The target is a JAB domain-containing protein from Wolbachia.

Target sequence: MRPNRWFQGHESLPDYSEEEKMKIIYFDQKCRLKGEEVFTGTVDKVPFYIREVTRKALIRKATSIIISHNHPEGRLKPSDEDEAVTKDLAKACQTIGIRLLDHIIITSVGYFSFKEQGLL

Starting minibinder sequence: DEEDIREARKALAEKAKEALKKPARYGGHEIYIALKVYVSNPMFSEFKRAYEEVRDAVQNGSDEDIRELLRRLLREFEEQ

Structure prediction before any mutation:
């Protein structure tokens, strides 16, 4: 029996819960889904997330990723840590030929896109 | 190319169906992200209007605005 497909599984995108969650979608240059992962915890654990995300992107044969996470407190603007993680992850991805398409912060009142704000 | 676009429409239709079963903002953001992935490649430019509409709705619309949009987009994605 094969595991559930990530794009059709029962897993949801990060929600507005008390717990901060990060979802990562891996895809190829024809936008085919190559995998999804959900991590719990703060994004300020940057070295671990960068290493794991880049490793899994290569294993899954992805050429691109998109990430999203929620802010339980409702803040739409990225923290300093969010900005640092995004910059470092984008640089690491670029070095190994993987595009970070966007980092999207989701709250109950809207979203913030690093790409739309010129920060990627 | 044409087959990739048909598969994308099918995937988007399935995403819209699942999104409509969730609170509107969760479902809206799921569709927003899926569309953002597709429109990142010019071969999927036909989805650009839908992307812009969903982006606008999740940012500026009410929950009902989002649900009405997703129902319309589901019908459109299923027409092919």
């Amino acid at each position: 029996m094969r595991p559930n497909r990530w794009f059709q599984g029962h897993e949801s995108l990060p929600d507005y819960s008390e717990e901060e969650k990060m979802k990562i979608i891996y895809f190829d240059q024809k936008c085919r889904l190559k995998g999804e992962e959900v991590f719990t915890g703060t994004v300020d654990k940057v070295p671990f997330y960068i290493r794991e995300v880049t490793r899994k992107a290569l294993i899954r044969k992805a050429t691109s990723i998109i990430i999203s996470h929620n802010h339980p407190e409702g803040r739409l603007k990225p923290s300093d840590e969010d900005e640092a993680v995004t910059k470092d992850l984008a640089k690491a991805c670029q070095t190994i030929g993987i595009r970070l398409l966007d980092h999207i912060i989701i709250t109950s009142v809207g979203y913030f896109s690093f790409k739309e704000q010129g920060l990627l | 190319d044409e087959e990739d676009i048909r598969e994308a429409r099918k995937a988007l239709a399935e995403k819209a169906k699942e999104a409509l079963k969730k609170p509107a903002r969760y479902g809206g953001h799921e569709i927003y992200i899926a569309l953002k992935v597709y429109v990142s490649n010019p071969m999927f430019s036909e989805f650009k209007r839908a992307y812009e509409e969903v982006r606008d709705a999740v940012q500026n619309g009410s929950d009902e605005d989002i649900r009405e949009l997703l129902r319309r987009l589901l019908r459109e994605f299923e027409e092919q």

All structures and binding changes described here are computed predictions, not experimental observations.

## Mutant 1

Binder Lys36 forms salt bridges with target Asp102 and Glu116 and hydrogen-bonds to Ser113; binder Ser40 hydrogen-bonds to target Arg99 and touches Leu101. How does swapping lysine 36 to glutamine and serine 40 to aspartate affect affinity?

Prediction: Affinity falls sharply. Gln36 hydrogen-bonds to target Asp102 and Asp40 pairs with target Lys115, but these probably cannot replace the original polar network. Neither swap is kept.

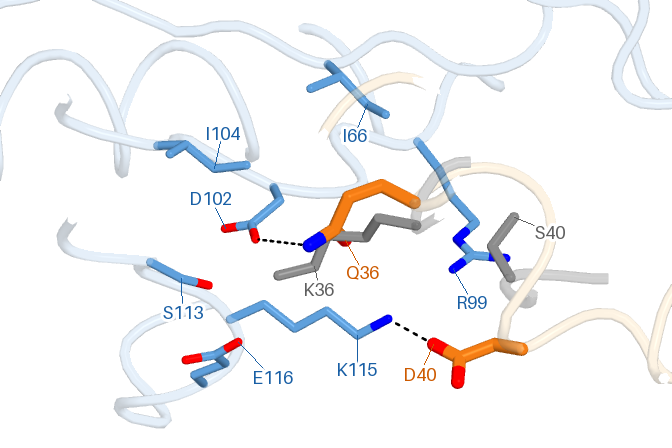
Lysine 36 to glutamine and serine 40 to aspartate, with old side chains gray, new ones orange and target residues, including Asp102 and Lys115, blue. The close-ups each come from a single predicted structure, whose polar contacts are dashed; some don't hold up in repeat predictions, and the text doesn't count them.

## Mutant 2

Binder Val58 and Gln59 rest against target Tyr111, the glutamine adding a hydrogen bond. Where does swapping valine 58 to aspartate and glutamine 59 to isoleucine leave binding?

Prediction: Far behind the starting design. Asp58 still meets target Tyr111, but Ile59 makes no lasting contact. Charge beside the ring and the missing bond may both hurt.

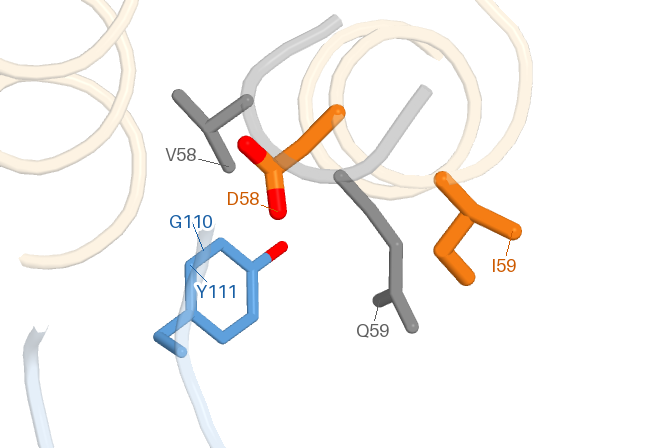
Valine 58 to aspartate and glutamine 59 to isoleucine, beside target Tyr111.

## Mutant 3

Binder Glu14 has no stable target contact, while binder Asn41 hydrogen-bonds to target Gln29's backbone. Does binding stay the same after swapping glutamate 14 to serine and asparagine 41 to alanine?

Prediction: No, it drops greatly. Ala41 only grazes target Cys31, the binder shifts, and hydrogen bonds to target Ser113 and Arg99 vanish. The asparagine may anchor the binder's loop, though its effect is not isolated.

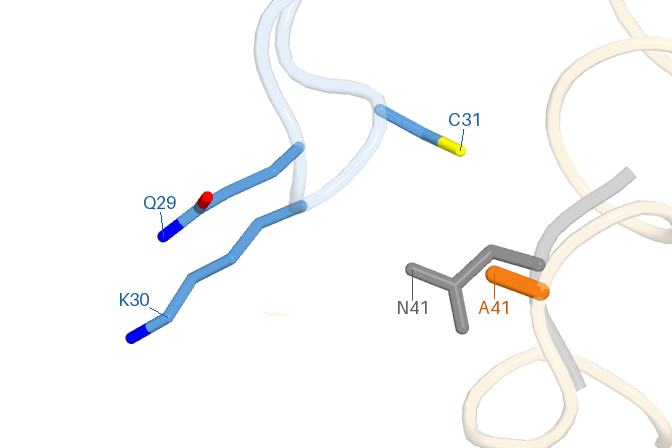
Asparagine 41 to alanine, near target Gln29 and Cys31.

## Mutant 4

Tyr26, on the binder's second helix, lies against target Asp15. Does swapping tyrosine 26 to glutamate make the binder stick better?

Prediction: Yes, binding improves, and this mutant becomes the working design. Glu26 finds no steady partner, so the contacts do not explain the gain.

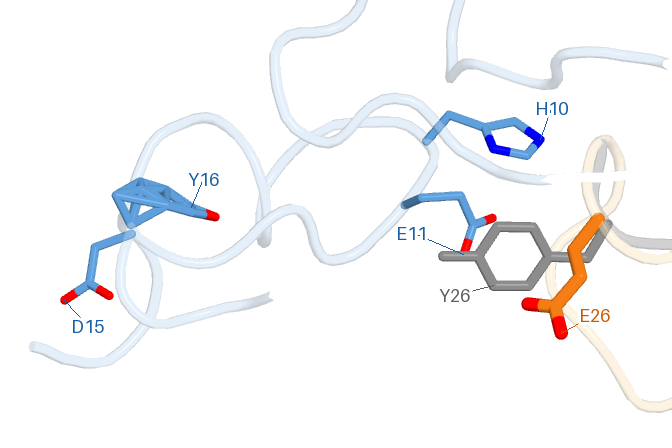
Tyrosine 26 to glutamate, near target Asp15 and Tyr16.

## Mutant 5

Binder Tyr38 sits against target Cys31. After swapping tyrosine 38 to valine, does binding go down?

Prediction: Yes, steeply. Val38 hardly reaches target Cys31, and binder Arg55 leaves target Tyr111. Short, beta-branched valine may suit both the gap and the helix poorly.

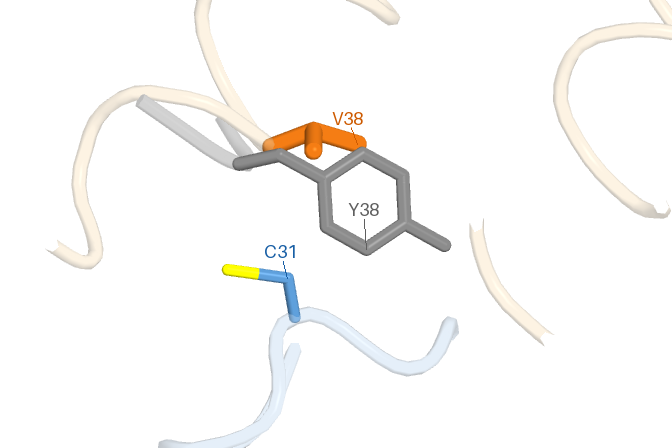
Tyrosine 38 to valine, beside target Cys31.

## Mutant 6

Binder Val37 nestles among target Phe27, Cys31 and Ile66, and binder Tyr38 shares that cysteine. What does swapping valine 37 to leucine and tyrosine 38 to leucine do to affinity?

Prediction: Affinity decreases greatly. The binder cannot be placed reliably, so there are no new contacts to interpret. Leucine's shape might fit poorly at position 37, but that is a guess.

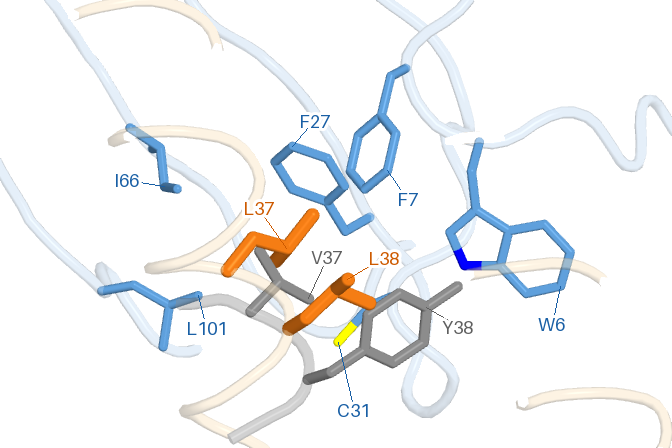
Valine 37 to leucine and tyrosine 38 to leucine, with target Phe27, Cys31 and Ile66.

## Mutant 7

Binder Ser40 hydrogen-bonds to target Arg99 and touches Leu101. Where does swapping serine 40 to leucine leave binding?

Prediction: Behind the working design. Leu40 still touches target Leu101, but its side chain cannot hydrogen-bond, suggesting that serine's hydroxyl is worth more here than hydrophobic bulk.

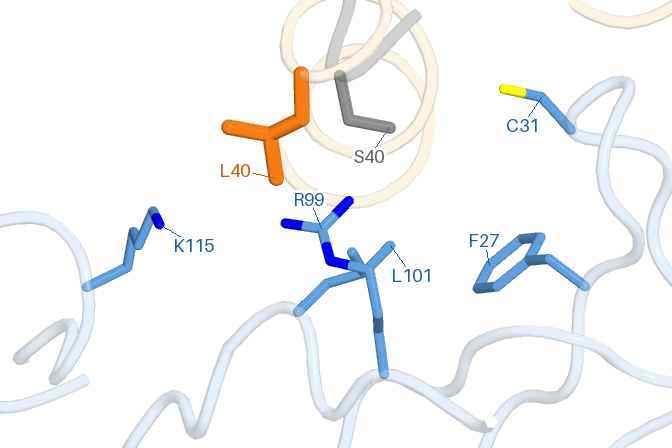
Serine 40 to leucine, near target Arg99 and Leu101.

## Mutant 8

Binder Arg25 brushes target Ser108, and binder His29 leans on target Ile106. Does binding stay the same after swapping arginine 25 to tyrosine and histidine 29 to phenylalanine?

Prediction: Yes, roughly, and neither swap is kept. The binder shifts, with Tyr25 meeting target Arg5 and Trp6, and Phe29 meeting target Trp6 and Tyr111. Lost packing against target Ile104 and Ile66 may offset these gains.

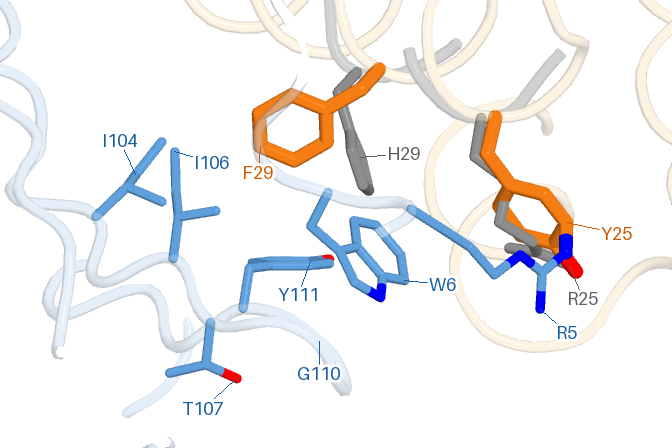
Arginine 25 to tyrosine and histidine 29 to phenylalanine, near target Trp6 and Tyr111.

## Mutant 9

Binder Lys15 pairs with target Glu36 but lies near the like-charged target Lys23; binder Val37 contacts target Phe27, Cys31 and Ile66. Does swapping lysine 15 to glycine and valine 37 to isoleucine improve binding?

Prediction: Yes, and both swaps join the working design. The binder repositions: Gly15 grazes target Phe7, Ile37 adds target Trp6 and Ile25 to valine's contacts, and binder Glu26 reaches target Ser12 and Pro14. Fuller hydrophobic packing and relief of repulsion may both help, but their shares cannot be separated.

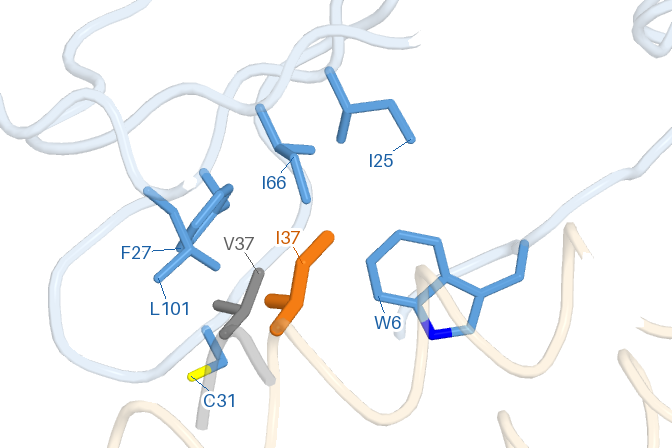
Valine 37 to isoleucine, among target Trp6, Ile25, Phe27, Cys31 and Ile66.

## Mutant 10

Val58, on the binder's third helix, touches target Tyr111. After swapping valine 58 to alanine, does binding go down?

Prediction: No, it stays level, and valine remains. Ala58 only skims target Gly110 and Tyr111, so close packing here seems dispensable.

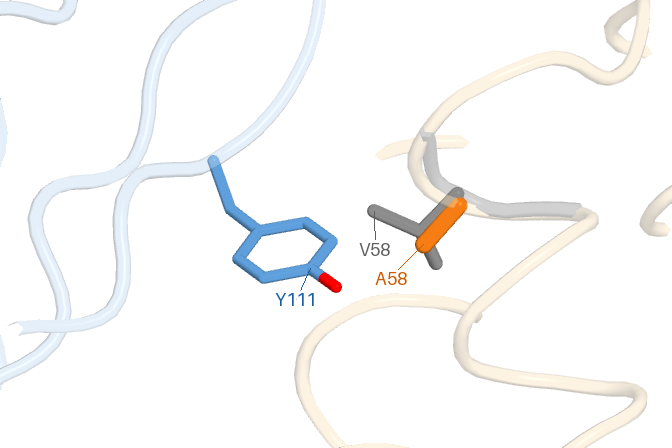
Valine 58 to alanine, beside target Tyr111.

## Mutant 11

Binder Lys10 has no lasting target contact, and binder His29 touches target Ile106. How does swapping lysine 10 to arginine and histidine 29 to isoleucine affect affinity?

Prediction: There is no discernible effect, and neither swap is kept. Arg10 stays unengaged, while Ile29 meets target Ile106 and Gly110. Hydrogen bonds gained at target Tyr111 and lost at Ser12 and Glu116 suggest a trade-off.

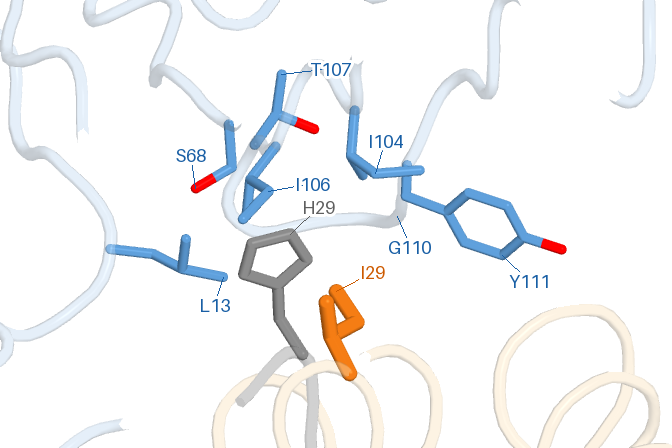
Histidine 29 to isoleucine, near target Ile106 and Gly110.

## Mutant 12

Binder His29 again starts against target Ile106. Where does swapping histidine 29 to isoleucine alone leave binding?

Prediction: Level with the working design, which keeps histidine. Ile29 contacts target Ile106, Gly110 and Tyr111, but losing contact with target Ser12 and Pro14 may cancel the benefit.

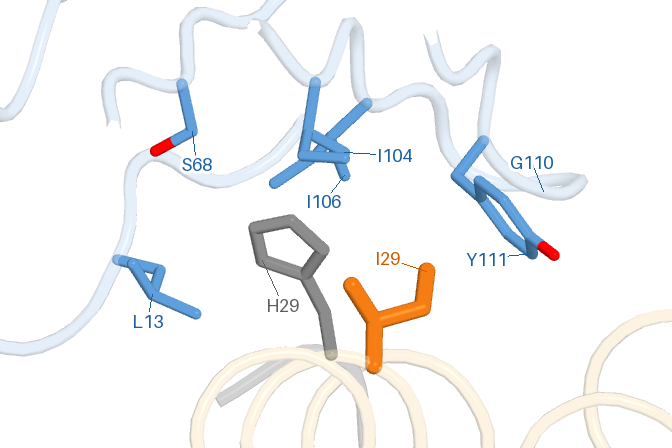
Histidine 29 to isoleucine, with target Ile106, Gly110 and Tyr111.

## Mutant 13

Binder Tyr38 now hydrogen-bonds to target Asn4 and Trp6 and presses against Trp6 and Cys31. If tyrosine 38 to methionine is the only swap, does binding remain the same?

Prediction: Yes, approximately, and tyrosine stays. Met38 retains contact with target Trp6, which the binder's first helix also reaches, perhaps compensating for the lost hydrogen bonds.

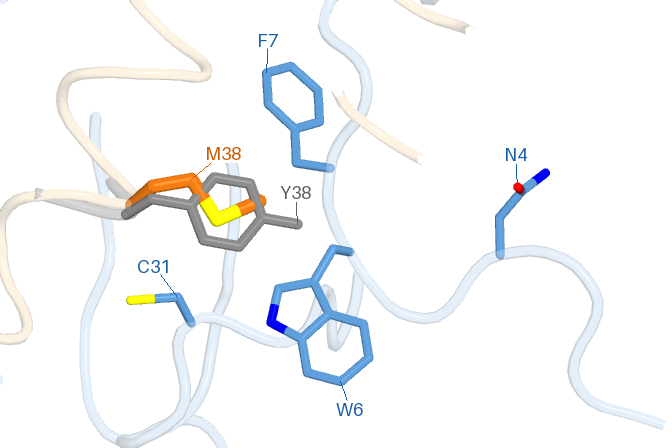
Tyrosine 38 to methionine, near target Asn4, Trp6 and Cys31.

## Mutant 14

Binder Arg25 makes only glancing contact with target Ser108. Does swapping arginine 25 to glutamine make the binder stick better?

Prediction: No, binding stays about where it is, and arginine remains. Gln25 meets target Tyr16 while binder Glu26 loses target Pro14, apparently an even exchange.

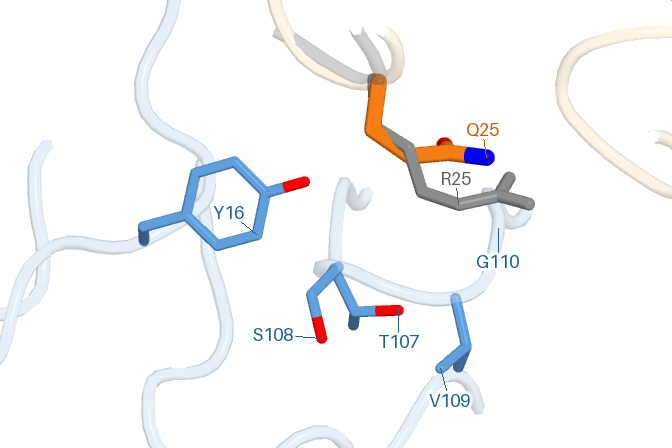
Arginine 25 to glutamine, near target Tyr16 and Ser108.

## Mutant 15

Binder Glu30 touches target Phe7 and hydrogen-bonds to Ser12; binder Tyr38 engages target Asn4, Trp6 and Cys31. After swapping glutamate 30 to alanine and tyrosine 38 to leucine, does binding go down?

Prediction: No, it holds level, and neither swap is kept. Ala30 meets target Gly9, and Leu38 meets target Trp6. As with methionine, new first-helix contacts with that tryptophan may compensate.

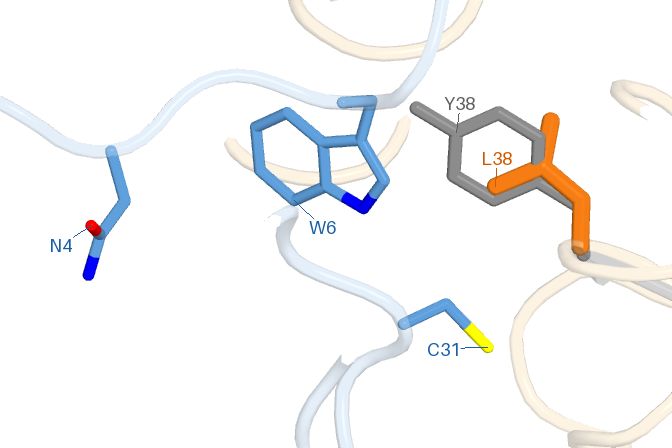
Tyrosine 38 to leucine, near target Asn4, Trp6 and Cys31.

## Mutant 16

Gly15, on the binder's first helix, just brushes target Phe7. What does swapping glycine 15 to tyrosine do to affinity?

Prediction: Affinity decreases. Tyr15 settles against target Phe7, but binder Glu26 and Glu30 lose contacts with target Pro14 and Ser12, respectively. The bulky ring may disturb the fit of this target loop.

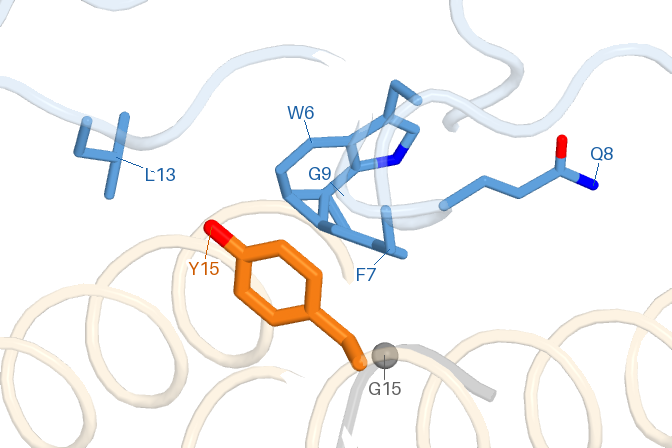
Glycine 15 to tyrosine, beside target Phe7.

## Mutant 17

Binder Glu26 lies along target Ser12, Leu13 and Pro14, hydrogen-bonding to the serine; binder Ile37 fills the hydrophobic patch around target Phe27. Where does swapping glutamate 26 to tyrosine and isoleucine 37 to alanine leave binding?

Prediction: Far behind the working design. Tyr26 hydrogen-bonds to the target backbone at Leu13 and Asp15, while Ala37 loses target Ile25, Cys31 and Ile66. An underfilled patch is a likely cause, though Mutant 4 suggests that tyrosine may also cost something.

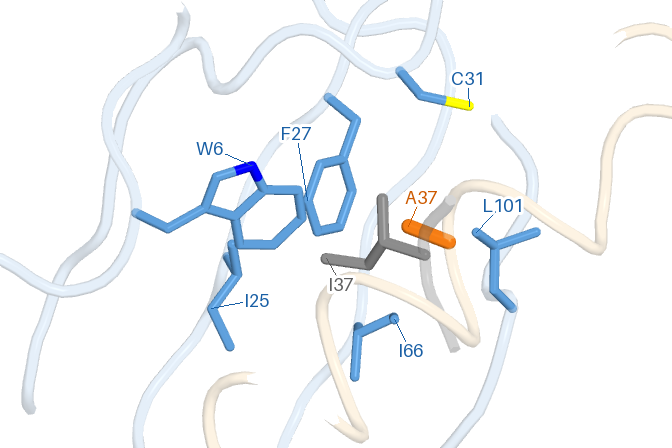
Isoleucine 37 to alanine, among target Ile25, Phe27, Cys31 and Ile66.

## Mutant 18

Binder Ile31 rests on target Phe7. If isoleucine 31 to valine is the only swap, does binding remain the same?

Prediction: Yes, roughly, and isoleucine stays. Val31 scarcely reaches target Phe7, and binder Glu30 loses its bond to target Ser12, so neither contact seems essential.

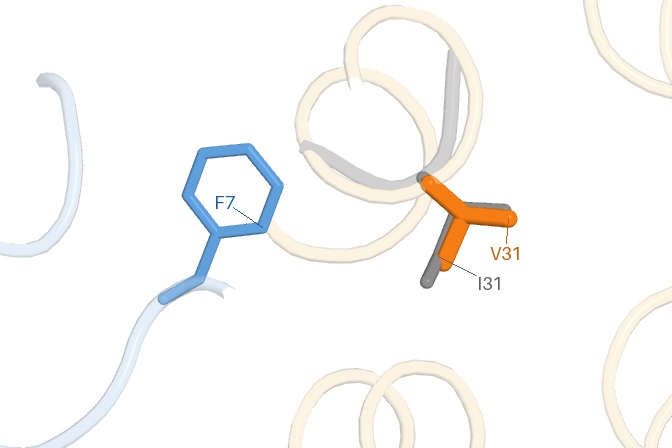
Isoleucine 31 to valine, beside target Phe7.

## Mutant 19

Binder Asp4 forms a salt bridge with target Lys30, and binder Ala34 tucks against target Trp6 and Phe7. Does swapping aspartate 4 to tyrosine and alanine 34 to tyrosine improve binding?

Prediction: No, binding worsens. Tyr4 lies against target Lys30 and Arg32 without a salt bridge, Tyr34 merely grazes target Phe7 and Glu36, and hydrogen bonds to target Ser12 disappear. Lost charge pairing, crowding at position 34, or both may be responsible.

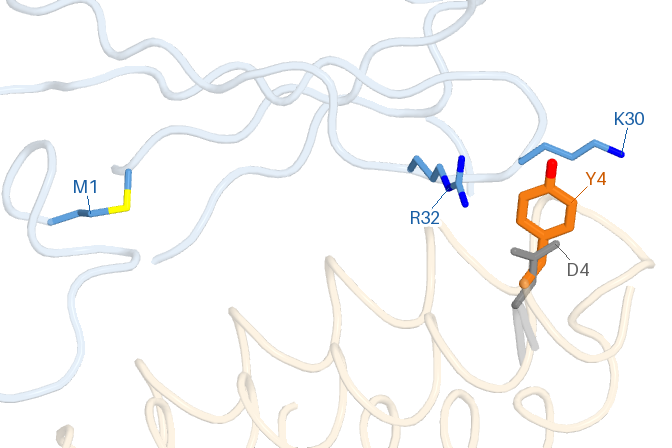
Aspartate 4 to tyrosine, near target Lys30 and Arg32.

## What this target wants

The best design is Mutant 9, carrying lysine 15 to glycine, tyrosine 26 to glutamate and valine 37 to isoleucine. It is predicted to bind far better than the start, with a confidently modelled interface.

Final sequence: DEEDIREARKALAEGAKEALKKPAREGGHEIYIALKIYVSNPMFSEFKRAYEEVRDAVQNGSDEDIRELLRRLLREFEEQ

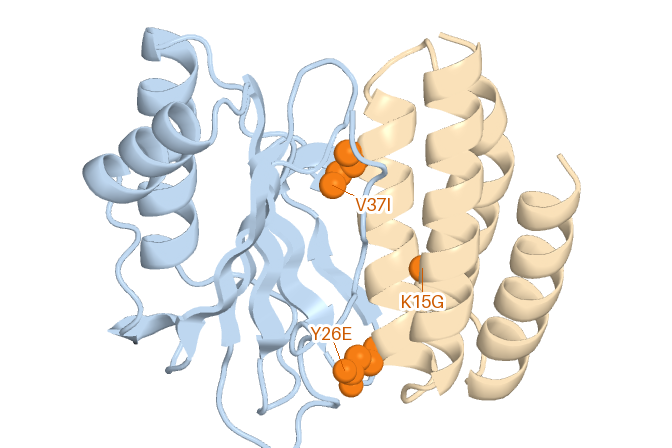
The final complex, with the target pale blue, the binder pale orange and side chains that differ from the start as orange spheres.

The predictions favor an interface carried by the binder's second helix, with hydrophobic Ile37 against target Trp6, Ile25, Phe27, Cys31 and Ile66. Around it, they favor retaining the binder's polar anchors: positive Lys36 for target Asp102 and Glu116, small Ser40 for target Arg99, and Asn41 for target Gln29's backbone. Of these anchors, only Ser40 is tested alone.

Elsewhere on the binder, they favor glutamate over tyrosine at 26 and small residues at 15 and possibly 34. In the final pose, position 38 accepts tyrosine, methionine or, alongside Ala30, leucine. Positions 25, 29, 31 and 58 tolerate some change, although extra contacts alone bring no predicted gain.

The predictions argue against binder Tyr15, Leu40 and, at least in the earlier pose, Val38. Paired swaps also cast suspicion on leucine or alanine at 37, and on aspartate at 58 beside target Tyr111.